User: How can a nanobody grip a patch of strands and loops where small side chains offer little to hold and exposed polar groups need partners? The target is an Actinomycetes DDE-type integrase/transposase/recombinase, possibly just one domain of it.

Target sequence: MHDDPMQREFVTPAPNELWFSDITEHWTGEGKLYLCAVKDVFSNRIVDYSIDAQMTSSLAVSALNNAVLRRRDVAGCALHTDRGSPFRSRELQRALTGHRMTGSIGRDGA

Starting nanobody: DVQLQASGGGSVQAGGSLRLSCVASQNISSFYNMGWYRQVPGSQRERVALINSVGPIYAGSVEGRFTISRDNAKNSIYLQMNNLKPEDSAVYYCRALSYGVYWGQGTQVTVSS

Folding the sequences together gives this model.
């Protein structure tokens, strides 16, 4: 299985249509860190990311906001994530709505 | 697998109106979004309008003239196109984003000057 198998099932015709986000753990001499990365399915390129010592909703929201700031024109983009708790937060859903984006939680809950 | 059936294209004089329809084979309430794209020969498809749970989003060139709407009960979206211009002539495609990107067959819109 490839490092990012979700990307192999999605094809989009343009940038900023579908973003993939995931959280990874990294051990350092100072303890565990969490990295939340946002990748654009069109280019398979990391758009932006965030890092925190805690796996909270703010980790996901910061990564999203960083990616939006870098790309600017994101209205209508969908964010595909796993069902992890940082991605299920009301704070992330509110941020997505504020950018005119949608997420995977809305897909399942509809 | 999602199947999309687009219809409602045709020929119209500049300033006229058309309404496009797209019917999905599955319940559209679970889709991330649906939308309309258009393509002229030799160019890439471009987004015209998109609708998600937040609301409609329009390309700048059609804002104020086109209205996208959704009817979940009929598994359909629509594009009301008013004040049509010759530059709106294209093949229009319905698109859905779910676990994948699904396209309908194109429907031709031709606007005469």
């Amino acid at each position: 299985m490839h490092d990012d198998p979700m990307q192999r099932e999605f094809v989009t015709p343009a940038p900023n249509e579908l973003w993939f986000s995931d959280i990874t753990e990294h051990w350092t001499g100072e303890g565990k860190l969490y990295l939340c990365a946002v990748k654009d399915v069109f280019s398979n390129r990391i758009v932006d990311y965030s890092i925190d010592a805690q796996m909270t909703s703010s980790l996901a929201v910061s990564a999203l906001n960083n990616a939006v700031l870098r790309r600017r024109d994101v209205a209508g983009c969908a964010l595909h994530t796993d069902r992890g708790s940082p991605f299920r937060s009301r704070e992330l859903q509110r941020a997505l709505t504020g950018h005119r984006m949608t997420g995977s939680i809305g897909r399942d809950g509809a | 697998d999602v199947q999309l059936q687009a219809s409602g294209g045709g020929s119209v004089q500049a300033g006229g109106s058309l309404r496009l329809s797209c019917v999905a084979s599955q319940n559209i309430s679970s889709f991330y979004n649906m939308g309309w794209y258009r393509q002229v020969p030799g160019s890439q498809r471009e987004r015209v309008a998109l609708i998600n749970s937040v609301g409609p989003i329009y390309a700048g060139s059609v804002e104020g003239r086109f209205t996208i709407s959704r009817d979940n009960a009929k598994n359909s979206i629509y594009l009301q196109m008013n004040n049509l211009k010759p530059e709106d002539s294209a093949v229009y495609y319905c698109r859905a984003l779910s676990y994948g990107v699904y396209w309908g067959q194109g429907t031709q819109v031709t606007v005469s000057s």

Expert: It has to fit closely while replacing the hydrogen bonds those groups make with water. Nothing here has been made or measured, so every structure and outcome is a computed prediction. Numbering is sequential along each chain, with no antibody scheme, and swaps always refer to the binder. The starting nanobody, which has no reliably modelled position on the target, is our initial working design.

User: What does Ile57Tyr do in CDR2?

Expert: Predicted binding is weaker. A branched aliphatic side chain becomes a larger aromatic one, but neither version docks convincingly, so contacts cannot explain the drop.

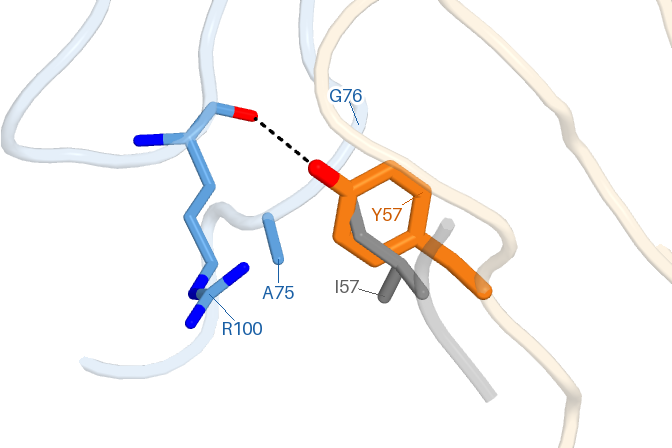
Ile57Tyr near target Ala75, Gly76 and Arg100, with the old side chain gray, the new one orange and target residues blue. In every panel, a dashed line is a polar contact in that particular model; only those that persist from model to model count as bonds in the text.

User: How about Tyr32Ser/Ile57Glu/Val101Ile, one swap in each CDR?

Expert: Computed binding goes down. This candidate removes a ring, adds a charge and enlarges a hydrophobic side chain. Its placement remains uncertain, and the effects cannot be separated.

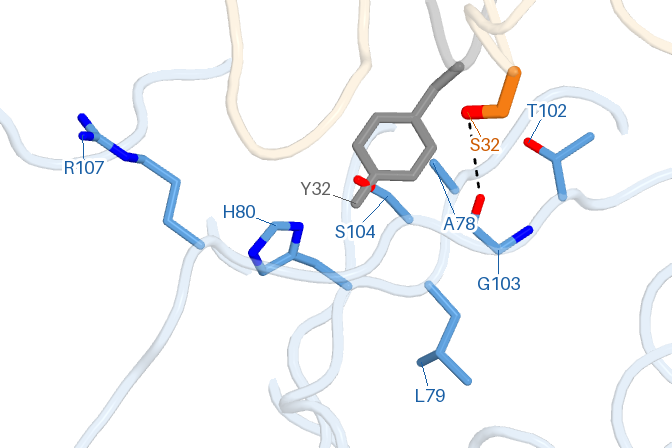
Tyr32Ser with target His80, Thr102, Gly103 and Ser104.

User: And Val101Pro in CDR3?

Expert: Predicted binding is improved, and Pro101 joins the working design. A credible pose emerges, in which the proline just grazes target Val11 and Thr12. So little contact suggests an indirect effect: proline restricts the backbone and may hold CDR3 in a useful shape.

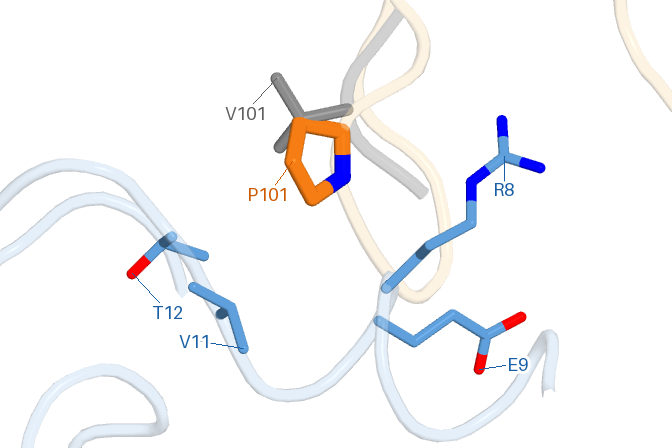
Val101Pro beside target Arg8, Glu9, Val11 and Thr12.

User: What follows from Asn52Leu in CDR2?

Expert: Computed binding goes up, so Leu52 is kept. Asn52 hydrogen-bonds to the backbone of target Arg100 and rests against target Thr102; leucine retains only the Thr102 contact. The pose also shifts. Binder Tyr32 leaves target Leu18 and His80 for Thr102 and Gly103, binder Asn33 gains a hydrogen bond to Thr102, and binder Val54 leaves Arg100. The benefit may come from this reseating along the target strand.

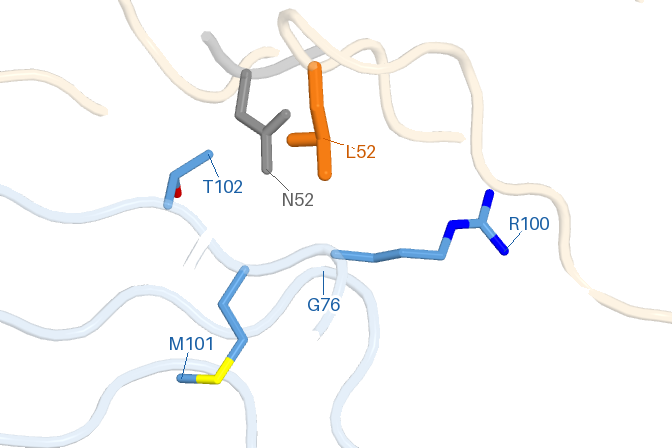
Asn52Leu with target Gly76, Arg100, Met101 and Thr102.

User: What about Tyr32Gln/Leu50Ser/Ile57Tyr?

Expert: Predicted binding is much weaker. In the working design, Tyr32 lies along target Thr102, Gly103 and Ser104, hydrogen-bonding to the serine. Leu50 covers target Gly76, and Ile57 meets target Ala75 and Arg100. With all three changed, no dependable pose remains, and no single swap can be blamed.

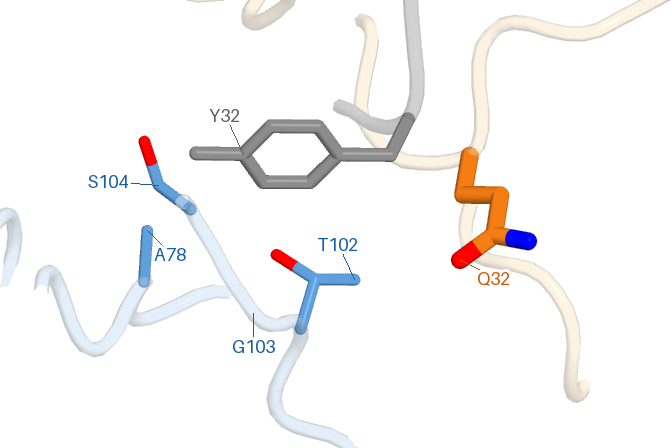
Tyr32Gln near target Ala78, Thr102, Gly103 and Ser104.

User: How does Leu52Trp/Ser98Gly/Tyr99Ser fare?

Expert: Computed binding falls sharply, and the model cannot place the binder with confidence. Beforehand, Leu52 touches target Thr102, while in CDR3 Ser98 brushes target Ser104 and Tyr99 lies against target Asp108 and Gly109. Crowding from tryptophan, a looser loop or the missing ring could each contribute.

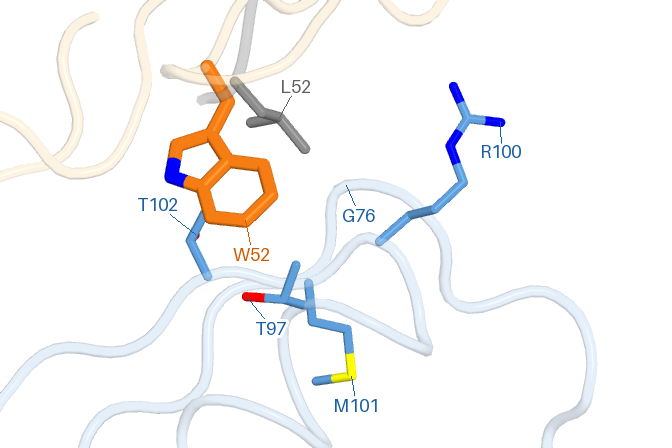
Leu52Trp, laid onto the working design's pose, with target Thr97, Arg100 and Thr102.

User: What happens with Gly100Ser in CDR3?

Expert: Predicted binding is greatly reduced. The glycine skims target Phe10, whereas the serine skims target Met6 in a shifted pose. Binder Tyr32 moves back to target His80, losing its Thr102 contact and Ser104 hydrogen bond, and binder Asn33 loses its bond to Thr102. The cost may lie in how the whole binder resettles.

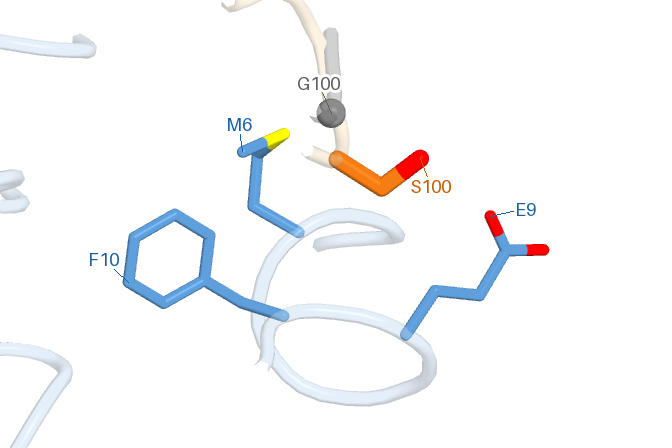
Gly100Ser near target Met6, Glu9 and Phe10, with the old binder laid onto the new pose.

User: And Tyr32Leu/Ile57Tyr/Pro101Gly?

Expert: This candidate has far weaker predicted binding and no settled pose. Leucine cannot make Tyr32's hydrogen bond to target Ser104, tyrosine adds bulk beside target Ala75 and Arg100, and glycine replaces a rigid proline that now leans on target Phe10. Their individual shares are unknown.

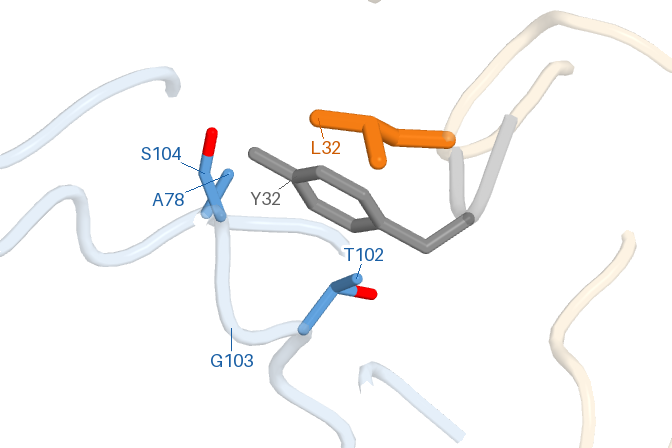
Tyr32Leu with target Ala78, Thr102, Gly103 and Ser104.

User: What does Leu52Arg/Ile57Leu/Tyr99Trp give?

Expert: A large drop in computed binding, with no trustworthy docking. The swaps put a positive charge by target Thr102, move a branch point beside target Ala75 and Arg100, and enlarge the ring at target Asp108 and Gly109. Repulsion between binder Arg52 and target Arg100 is one possibility, but it is not isolated.

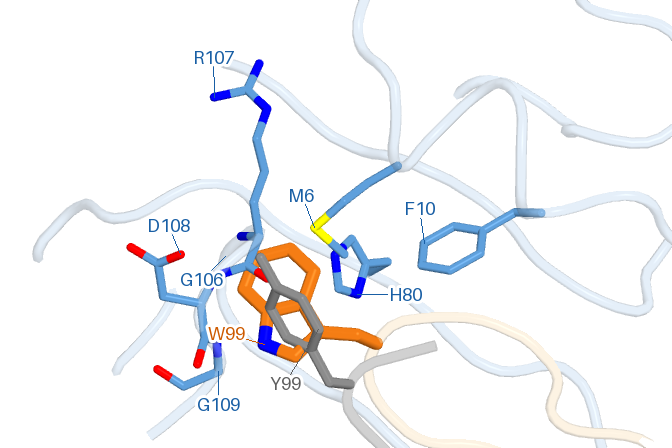
Tyr99Trp, laid onto the working design's pose, among target Met6, His80, Asp108 and Gly109.

User: What about Asn33Tyr in CDR1?

Expert: Predicted binding is much weaker. Asn33 bridges two parts of the target, hydrogen-bonding to the Gly76 backbone and to Thr102. With tyrosine the pose becomes unreliable, probably because a long ring cannot reproduce the compact amide's geometry.

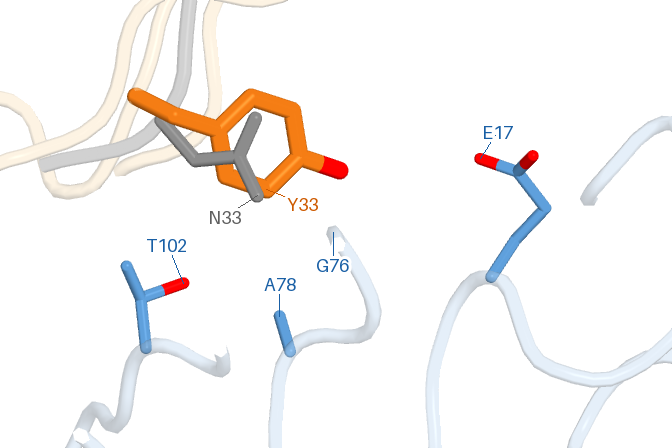
Asn33Tyr, laid onto the working design's pose, near target Glu17, Gly76 and Thr102.

User: And Leu50Tyr in CDR2?

Expert: Computed binding goes down steeply, leaving no convincing arrangement. Leu50 sits against target Gly76. Glycine has no side chain, so this is a close approach to the backbone, which may leave too little room for a rigid ring.

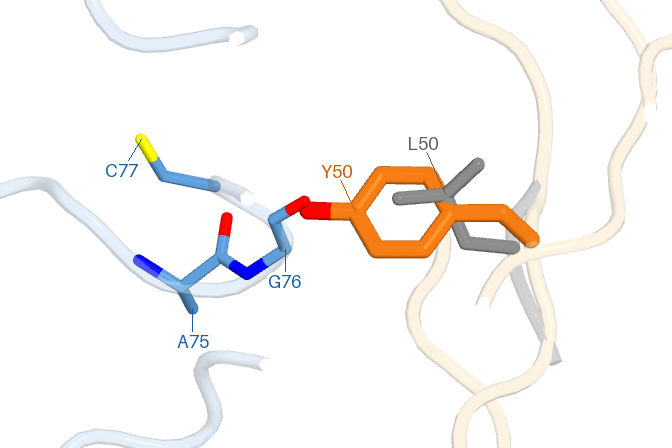
Leu50Tyr, laid onto the working design's pose, beside target Ala75, Gly76 and Cys77.

User: How does Tyr32Phe/Leu52Asn/Ile57Gln compare?

Expert: Its predicted binding is greatly reduced, and its position is unresolved. It removes Tyr32's hydroxyl near target Ser104, undoes the earlier favorable swap at target Thr102, and places a polar amide by target Ala75 and Arg100. Any of these could matter.

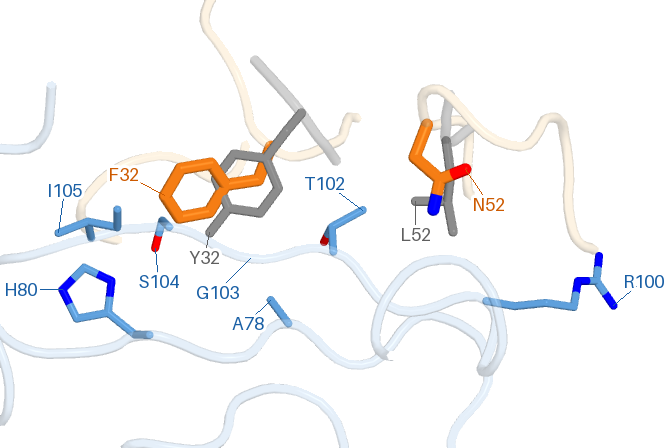
Tyr32Phe and Leu52Asn, laid onto the working design's pose, with target Arg100, Thr102 and Ser104.

User: What comes of Leu52Asp/Tyr99Thr/Gly100Glu?

Expert: Predicted binding is essentially unchanged, so the working design stays. Asp52 keeps the contact with target Thr102 and adds a salt bridge to target Arg100. Position 99 leaves target Asp108 and Gly109 to graze Leu18, Phe20 and His80, while Glu100 finds no steady partner.

As the pose shifts, binder Tyr32 trades its contacts along target Thr102 to Ser104 for Leu18 and His80, and binder Val54 regains Arg100. The salt bridge may offset losses elsewhere. In this combination, neither Leu52, Tyr99 nor Gly100 is indispensable.

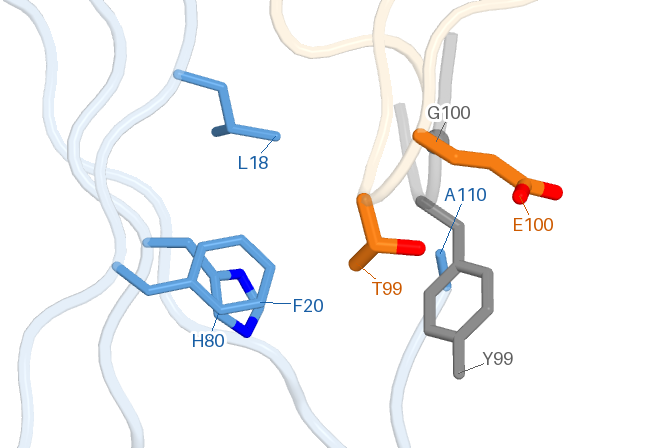
Tyr99Thr and Gly100Glu with target Leu18, Phe20 and His80, the old binder laid onto the new pose.

User: What does Ile57Thr do?

Expert: Computed binding drops a long way, and confidence in the pose goes with it. Threonine is branched like isoleucine but shorter and polar. This suggests that the contact with target Ala75 and Arg100 relies on isoleucine's nonpolar surface; arginine, despite its charged tip, has a hydrocarbon stem that can suit such a partner.

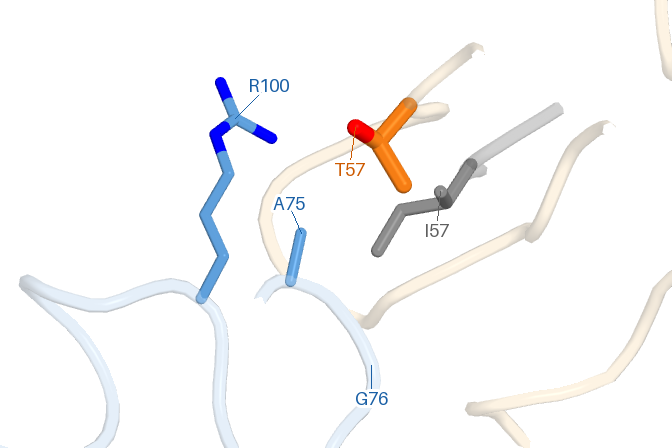
Ile57Thr beside target Ala75, Gly76 and Arg100.

User: And Asn33His?

Expert: Predicted binding is weaker, though less severely than with tyrosine there. Histidine keeps the hydrogen bond to the target's Gly76 backbone but loses the one to Thr102. Binder Leu52 also leaves Thr102, and binder Tyr32 leaves target Gly103. Asparagine seems better sized to reach both partners without disturbing its neighbors.

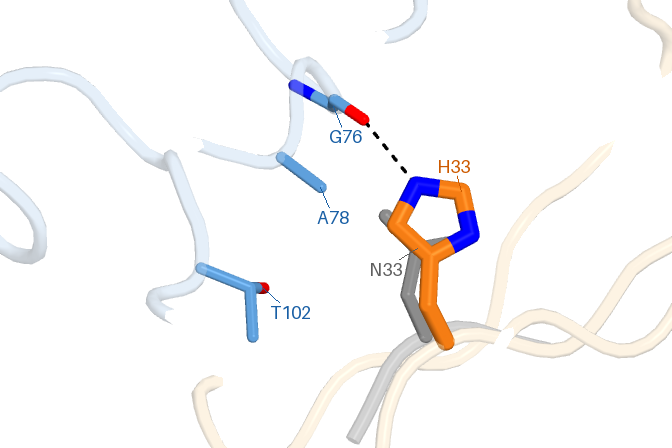
Asn33His with target Gly76, Ala78 and Thr102.

User: How about Leu50Phe?

Expert: Predicted binding is far weaker, with no reliable pose to replace the one holding Leu50 against target Gly76. Since phenylalanine and tyrosine both fare badly, the ring's size or shape is a likelier cause than tyrosine's hydroxyl.

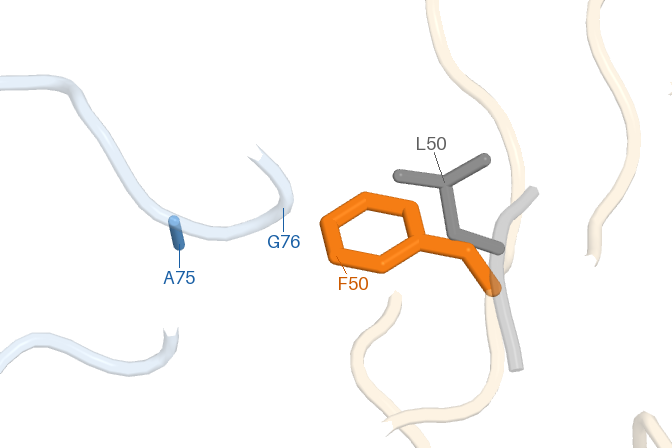
Leu50Phe next to target Ala75 and Gly76.

User: What is the effect of Val54Leu in CDR2?

Expert: Computed binding stays about level, and Val54 is retained. Either side chain rests on Thr97 in a target helix. Binder Asn33 settles against target Thr102, while binder Tyr32 loses its contacts with Thr102 and Gly103 and its hydrogen bond to Ser104. That hints that these tyrosine contacts contribute little or are easily replaced.

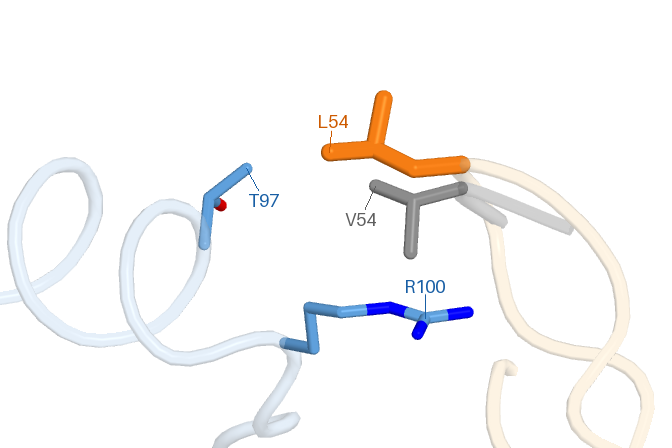
Val54Leu with target Thr97 and Arg100.

User: What about Tyr32Asp/Ser53Asn/Pro56Gln?

Expert: Predicted binding is stronger, and all three swaps enter the working design. Asp32 still touches target Thr102 but gives up tyrosine's contacts with Gly103 and Ser104, while binder Asn33 gains packing against Thr102. In CDR2, position 53 has no lasting target contact before or after, and position 56 keeps its own backbone hydrogen bond to target Arg100. The contacts do not clearly explain the gain, and no one swap can take the credit.

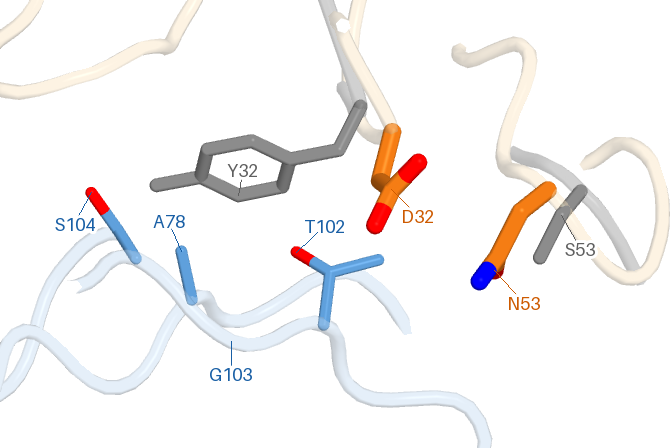
Tyr32Asp and Ser53Asn, shown with target Ala78, Thr102, Gly103 and Ser104.

User: And Leu97Ala in CDR3?

Expert: Computed binding goes down heavily, and the binder no longer docks with any certainty. Leu97 only brushes target Ala78, too little to explain the loss. Its bulk may instead support the binder's own loops.

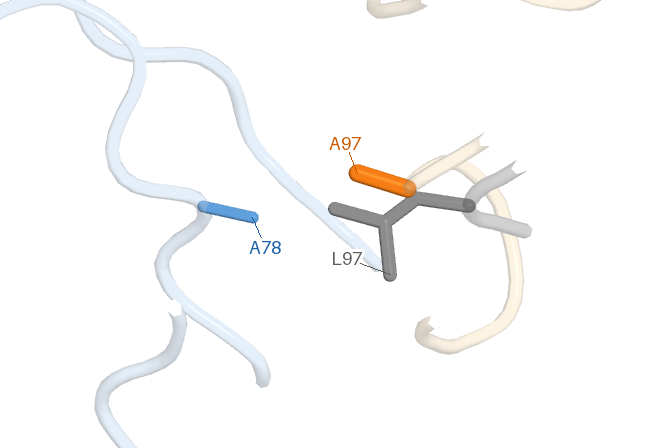
Leu97Ala near target Ala78.

User: Which design comes out best overall?

Expert: The one carrying Tyr32Asp/Asn52Leu/Ser53Asn/Pro56Gln/Val101Pro. Its predicted binding is far stronger than the start's, although the modelled interface is only moderately confident.

Final nanobody: DVQLQASGGGSVQAGGSLRLSCVASQNISSFDNMGWYRQVPGSQRERVALILNVGQIYAGSVEGRFTISRDNAKNSIYLQMNNLKPEDSAVYYCRALSYGPYWGQGTQVTVSS

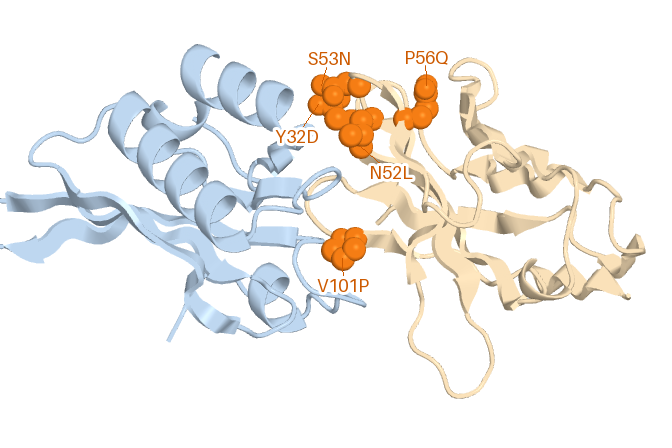
The final complex, with the target pale blue, the binder pale orange and side chains that differ from the start as orange spheres.

User: So what does this target want from a binder?

Expert: The predictions favor a close fit around target Ala75, Gly76, Arg100 and Thr102. On the binder, that means a compact amide, Asn33, bridging Gly76 and Thr102, with aliphatic Leu50 against Gly76 and Ile57 against Ala75 and Arg100. Leucine is favored over asparagine at 52, though aspartate is tolerated in one combination. Position 54 accepts valine or leucine, and position 32 need not be aromatic.

In CDR3, the predictions favor Leu97's bulk and Pro101's rigidity beside target Phe10. In the final model, binder Tyr99 nestles among target Met6, His80 and Ile105 to Arg107, while the backbones of binder Gln56, Ser98 and Tyr99 hydrogen-bond to target Arg100, Ser104 and His80, respectively. Target Glu17 forms salt bridges with binder Arg47 and Arg95 and a hydrogen bond with binder Tyr37, though no candidate probes those positions.

The predictions argue against rings at binder positions 33 and 50, threonine or tyrosine at 57, alanine at 97 and a lone serine swap at 100. Here they reward side chains that fit the available space, and extra bulk is no shortcut to a better interface.